# Designing a minibinder against a DUF4440 domain-containing protein

The target is a DUF4440 domain-containing protein from Alphaproteobacteria.

Target sequence: MSKSVALLASALLGLSVLPASPALAADPAPAVGDLPSAGGAAVAEFRRQVDALYRMKEAAFARDDADTIVDRFYTRDAITFGPEGKPVIGREAFRDEYRNVVKIANVKVEPVATHVGTDAAWEWVNFRAFPKDKTQKPFTFIMLFVFAKKDGHWISGGDAYTVGEFPKAG

Starting binder sequence: SFDRSFESLLARFLYDLFSDFFPRFFPPFSKNGKNGGELERLFREFIEGFKAIFEYARKKNFSPDDAMQILVALLLFFLLRLQR

In silico complex, binder last:
């Protein structure tokens, strides 16, 4: 079973990498004066900015501060996909749920896999929740964050999450 | 619009693939079992989310490569969710 699912998942992933534009086939080779450093610097800057967003969200949970999360972590038109599966569009629609959840738990964001593009990025995390009520057990979400870059600044375009945890490398 | 025709064809292709493939390999989620209706609901919700992210990428003017990376990641999220 799992091998067959993995094969089909790989085929779907291969399908989704199909060229979206034939014009991209003409990328030139680097010229003698070209320096290939911009990609690495852009990824490092993404890491710094997004880690700061994660630390801000973690601190905001510790303070029961939903408004900072909604106002500073997300773009105005961000989209989230909770366990129900239907998209919730617009960060204002997140506010009431965040006001509830910041009172319930502290959180820790643990990145697992990352892709940084020119205009957008994604990052898989284990989003760990530690209930403030000590009689309740910690739990984890598998969470995909989407980030958009505007004027050099990375901000989340939303997320998708479900109960679960990425396995650790064996 | 980054081709509504392409979006529609991709969405239809994924719907057909999951509608046929998934029930055969995961009997608890077949259309004939108690989980069949839930699988169809989850797949419709995935397509709804796929379209929402695609429209977000268009509104933000993401490059085609970046948009496809986000959509691939969303597909992986859906597959991981179905394992639960």

Every structure and binding outcome here is a prediction from modeled complexes, not a measurement.

## Helix 3 and the loop before it

The first candidate changes Glu45 to Gln, Phe62 to Ile and Gln69 to Glu, and is predicted to bind worse than the starting design. Originally, Glu45 lies against target Gly85 and Lys86, Phe62 covers target Asp119, Ala120 and Ala148, and Gln69 hydrogen-bonds to target Trp122. The candidate has no reliable modeled placement, and the three effects cannot be separated.

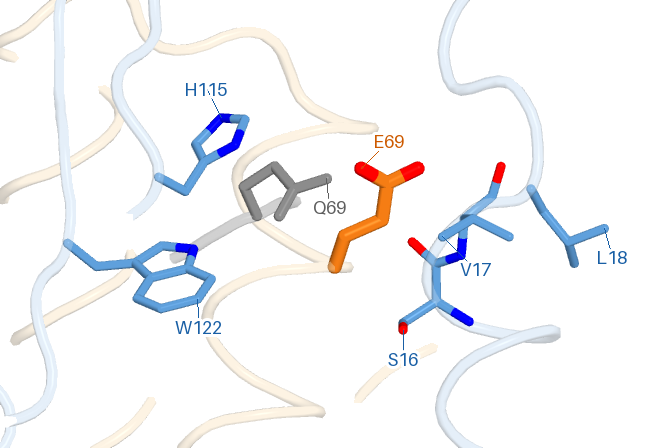
Gln69 to Glu near target His115 and Trp122, with the old side chain gray, the new one orange and target residues blue. These views use one predicted model apiece and draw its polar contacts as dashes; only those that persist from model to model count as bonds in the text.

With Leu17 to Met, Ala73 to Val and Phe77 to Leu, predicted binding goes down. In the incumbent, the best design so far, Leu17 touches target Leu12, Ala73 sits against target Trp122 and Leu144, and Phe77 spans target Trp124 and Ala160 through Thr162. The new complex is uncertain, but valine may crowd its site while leucine covers less than the ring did.

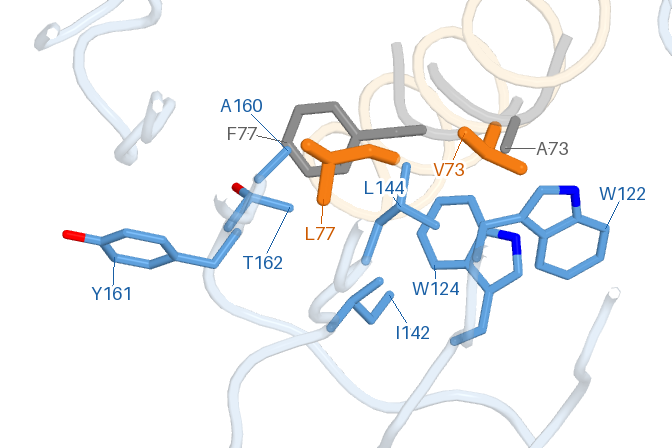
Phe77 to Leu and Ala73 to Val, with target Trp122, Trp124, Leu144 and Tyr161.

Under Phe62 to Asp, Ile70 to Val and Ala73 to Asn, the modeled interaction suffers. No dependable arrangement emerges. Ile70 normally rests on target Ala120, Trp122 and Val146, and valine shortens its reach. The other changes put polar groups on largely nonpolar surfaces, with Asp62 possibly repelled by target Asp119.

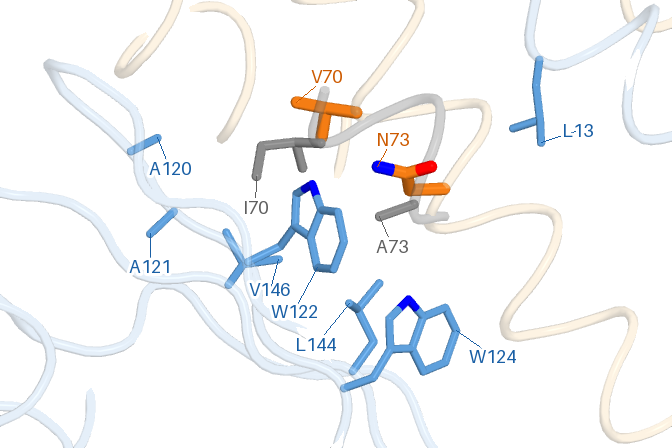
Ala73 to Asn and Ile70 to Val, with target Ala120, Trp122, Leu144 and Val146.

## Helices 2 and 3 on the target's strands

Once Ile53 to Trp is introduced, the design is predicted to be a far tighter binder. Isoleucine in this helix 2 position touches target Ile79 and Phe81; tryptophan keeps Ile79 and reaches target Val146, Gly157 and Gly158. Glycines have no side chain, so they plausibly leave room for a broad ring to lie against the strand.

The binder also shifts, bringing Ala52 onto target Ile89 and Phe77 onto target Phe81, while Lys59 loses its salt bridge to target Asp77. Trp53 carries forward.

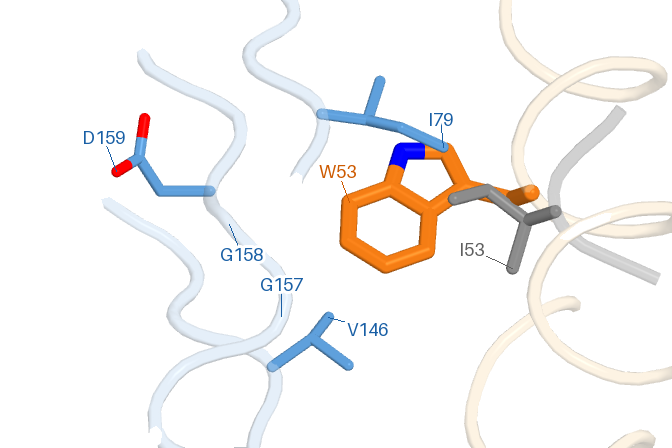
Ile53 to Trp, with target Ile79, Val146, Gly157 and Gly158.

The next candidate, Gln69 to Leu, is expected to bind far more weakly than the incumbent. Glutamine lies against target His115 and hydrogen-bonds to target Trp122. Leucine cannot make that bond, and the model no longer places the binder convincingly. This lone change suggests that the position needs a polar tip.

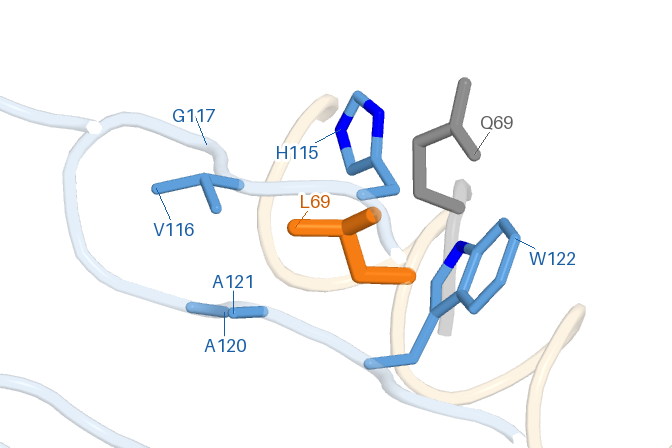
Gln69 to Leu, with target His115 and Trp122.

The candidate combining Phe62 to Met, Ala73 to Leu and Leu80 to Arg is predicted to bind far worse. Its position on the target is unresolved. It removes the loop's aromatic ring, adds bulk beside target Trp122 and Leu144, and puts a charge where Leu80 meets target Leu24 and Trp124. Any of these could be responsible.

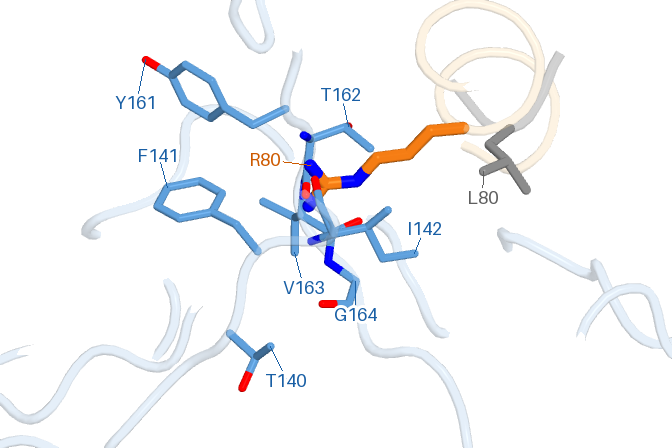
Leu80 to Arg, with target Ile142, Tyr161, Thr162 and Val163.

If Gly49 to Leu and Gln69 to Glu are applied, predicted binding goes up. Glycine only grazes target Pro87, whereas leucine settles against both Pro87 and target Phe81. Glu69 keeps glutamine's contact with target His115 and hydrogen bond to target Trp122. The binder moves, and Ala52 leaves target Ile89.

The added nonpolar packing is the likelier source of the gain, though neither change is tested alone. Both carry forward, and the first candidate's setback now looks less attributable to Glu69.

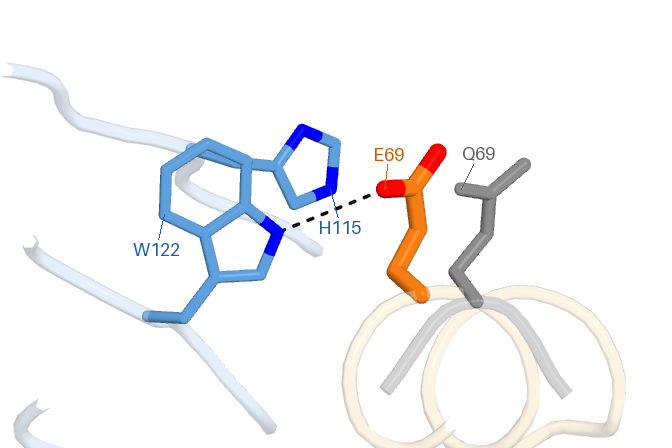
Gln69 to Glu, with target His115 and Trp122.

## The target loop around Asp119

With Phe46 to Lys, Trp53 to Met and Asp66 to Asn, the predicted interaction suffers badly. Phe46 has no steady target contact in the incumbent, but Trp53 covers the patch at target Gly157 and Gly158, and Asp66 hydrogen-bonds to the backbone of target Thr118, Asp119 and Ala120. The candidate has no trustworthy fit; losing either the ring or the carboxylate could explain it.

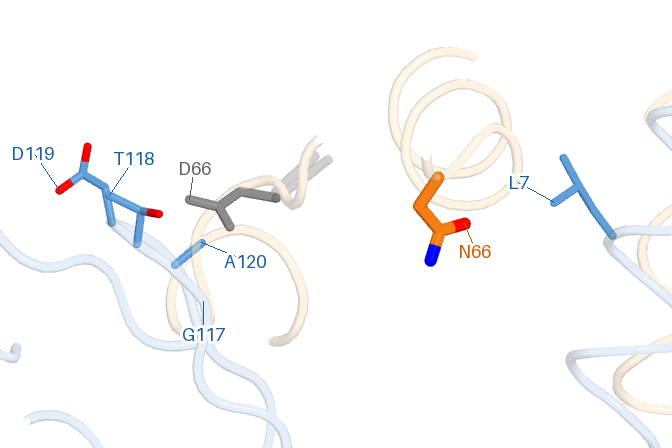
Asp66 to Asn, with target Gly117 through Ala120.

Asp66 to Leu alone gives a far weaker predicted binder. Removing a negative charge near target Asp119 might seem attractive, but leucine cannot accept hydrogen bonds from the loop's backbone, and no clear binding arrangement remains. Those bonds apparently outweigh the repulsion.

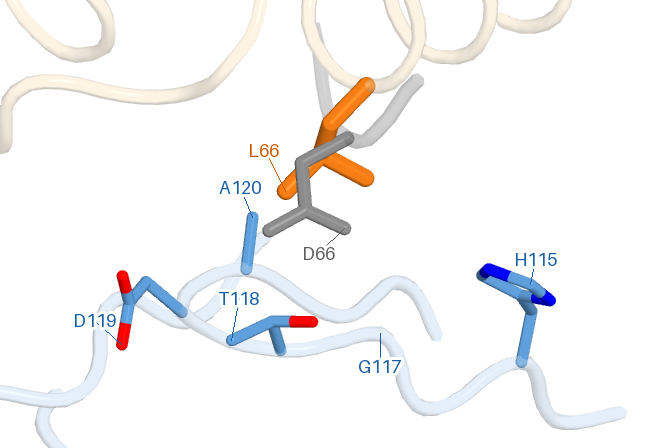
Asp66 to Leu, with target Gly117 through Ala120.

## Helix 3 and the margins of the interface

A candidate carrying Leu76 to Phe and Leu79 to Trp is predicted to bind about as strongly as the incumbent. Phe76 packs against target Trp124, which leucine only brushes, but Trp79 gives up leucine's contact with target Leu12. As the binder shifts, Asp66 stops packing against target Thr118 and Ile70 leaves target Ala120. Gains and losses may cancel, and neither change is kept.

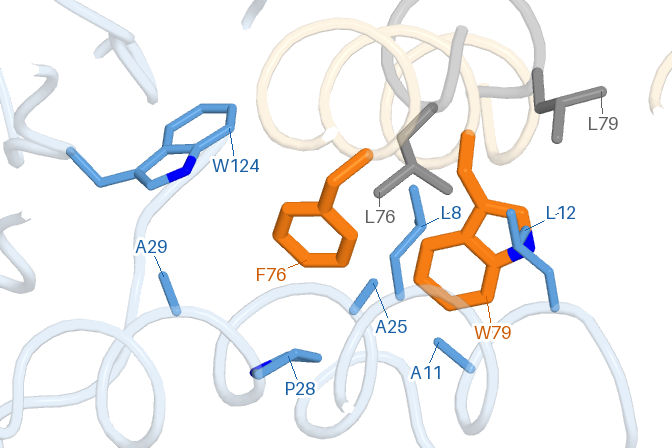
Leu76 to Phe and Leu79 to Trp, with target Leu12 and Trp124.

The Phe21 to Ala, Phe62 to Leu and Ala73 to Phe candidate binds far worse, by prediction. The model cannot settle on its placement. Phe21 has no stable target contact to lose, so suspicion falls on the reduced coverage of target Ala120 and Ala148 by Leu62, and on crowding of target Trp122 and Leu144 by Phe73.

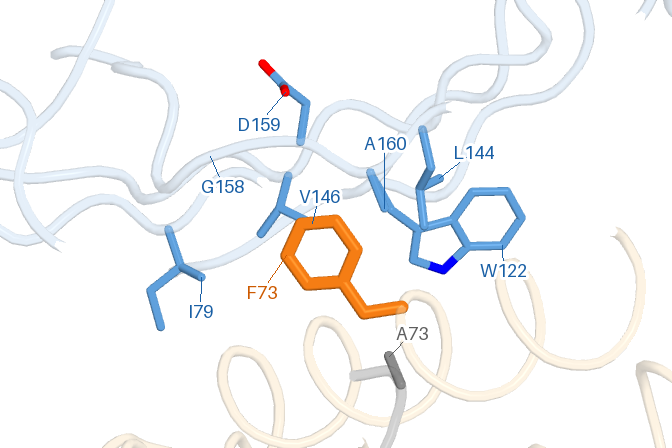
Ala73 to Phe, with target Trp122, Leu144 and Val146.

If Phe21 to Val, Met68 to Gln and Arg84 to Gly are applied, predicted binding stays flat. Positions 21 and 68 make no lasting target contact before or after, and Arg84 only skims target Thr162 and Val163. The binder shifts, but little seems to be lost, and the incumbent stays.

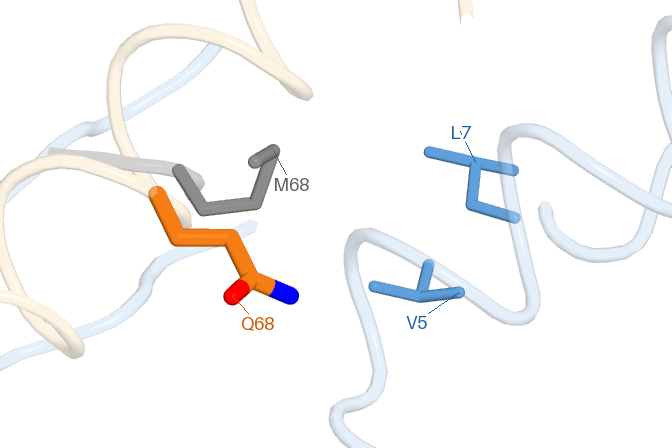
Met68 to Gln, with target Val5 and Leu7.

The predicted interaction is essentially unaffected by Arg81 to Thr. Arginine lies against target Phe81 and Pro83 and hydrogen-bonds to the Pro83 backbone; threonine instead touches target Thr162. In the shifted complex, binder Arg41 bonds to the backbone of target Gly85, and Glu45 meets target Lys86 and Pro87, perhaps compensating. The change is not kept.

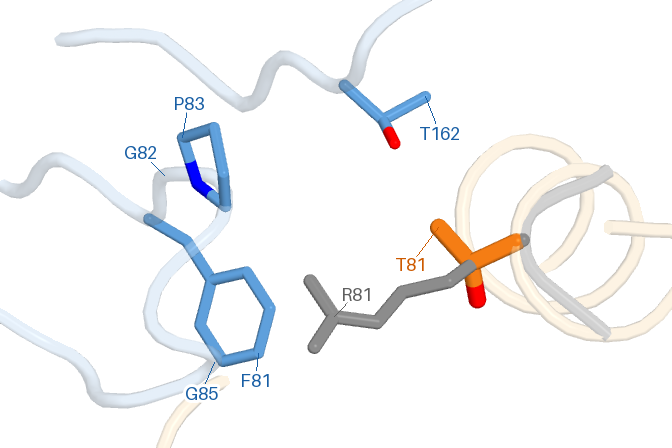
Arg81 to Thr, with target Phe81, Pro83 and Thr162.

## The binder's ends and the target's loops

Once Phe13 to Tyr, Leu17 to Ala and Asp66 to Ser are introduced, the candidate becomes a weaker predicted binder. The helix 1 changes add only a glancing contact between Tyr13 and target Leu8. Ser66 hydrogen-bonds to target Asp119, as does the backbone of binder Ser63, but aspartate's network along the loop is gone. Phe62 also slips off target Asp119, and Ile70 off target Ala120. Serine seems only a partial substitute.

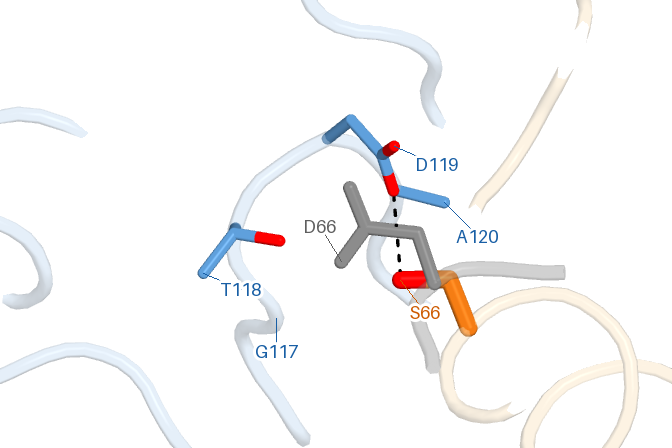
Asp66 to Ser, with target Gly117 through Ala120.

The candidate with Lys60 to His, Leu80 to Ile and Arg84 to Gln is expected to bind more strongly than the incumbent. His60 replaces a salt bridge to target Asp77 with a hydrogen bond, and packs against both Asp77 and target Thr75. Ile80 keeps target Trp124 but loses target Phe166. Gln84 turns a faint contact into hydrogen bonds with target Thr162 and the backbone of target Val163.

The shift brings Glu45 onto target Lys86 and Pro87 and Leu76 onto target Trp124, while Asp66 loses its packing against target Thr118. The new hydrogen bonds plausibly help, but no change can be credited individually. All three are kept.

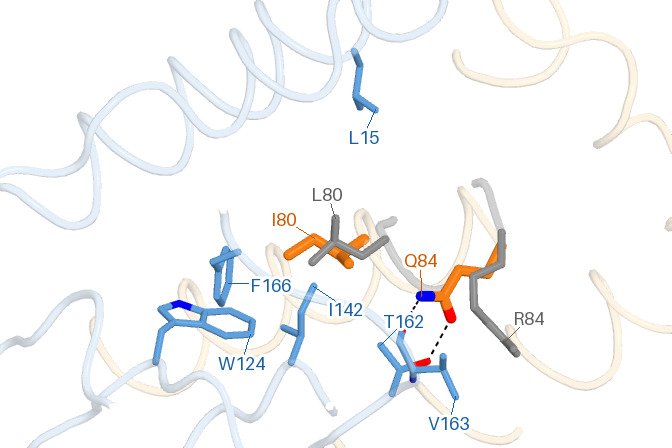
Leu80 to Ile and Arg84 to Gln, with target Trp124, Thr162, Val163 and Phe166.

## What the target wants

That candidate is the best overall, with a confidently modeled interface and far better predicted binding than the start. It carries Leu49, Trp53, His60, Glu69, Ile80 and Gln84.

Final binder sequence: SFDRSFESLLARFLYDLFSDFFPRFFPPFSKNGKNGGELERLFREFIELFKAWFEYARKHNFSPDDAMEILVALLLFFLIRLQQ

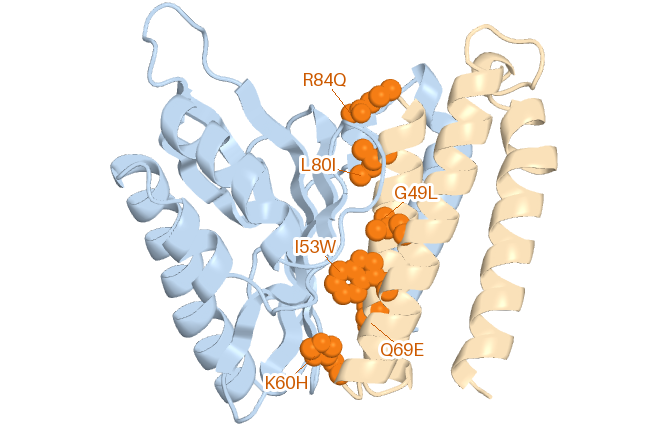
The final complex, with the target pale blue, the binder pale orange and side chains that differ from the start as orange spheres.

The predictions favor nonpolar coverage of the target's strands by binder helices 2 and 3. The clearest preference is tryptophan at binder position 53, over target Gly157 and Gly158. Leu49 beside target Phe81 and Pro87, Ile70 against target Trp122, and Phe77 and Ile80 against target Trp124 extend that surface. Phenylalanine at 62 and small alanine at 73 appear worth preserving, though their replacements were tested only alongside other changes.

Around this core, the predictions favor polar partners: aspartate at binder position 66 for the backbone of target Thr118 through Ala120, and glutamine or glutamate at 69 for target Trp122. Binder Tyr56 hydrogen-bonds to target Thr75, His60 to target Asp77, and Gln84 to target Thr162 and Val163, while positions 21, 68 and 81 look tolerant. The models argue most clearly against leucine at 66 or 69, and more tentatively against bulk at 73 or charge at 62 and 80.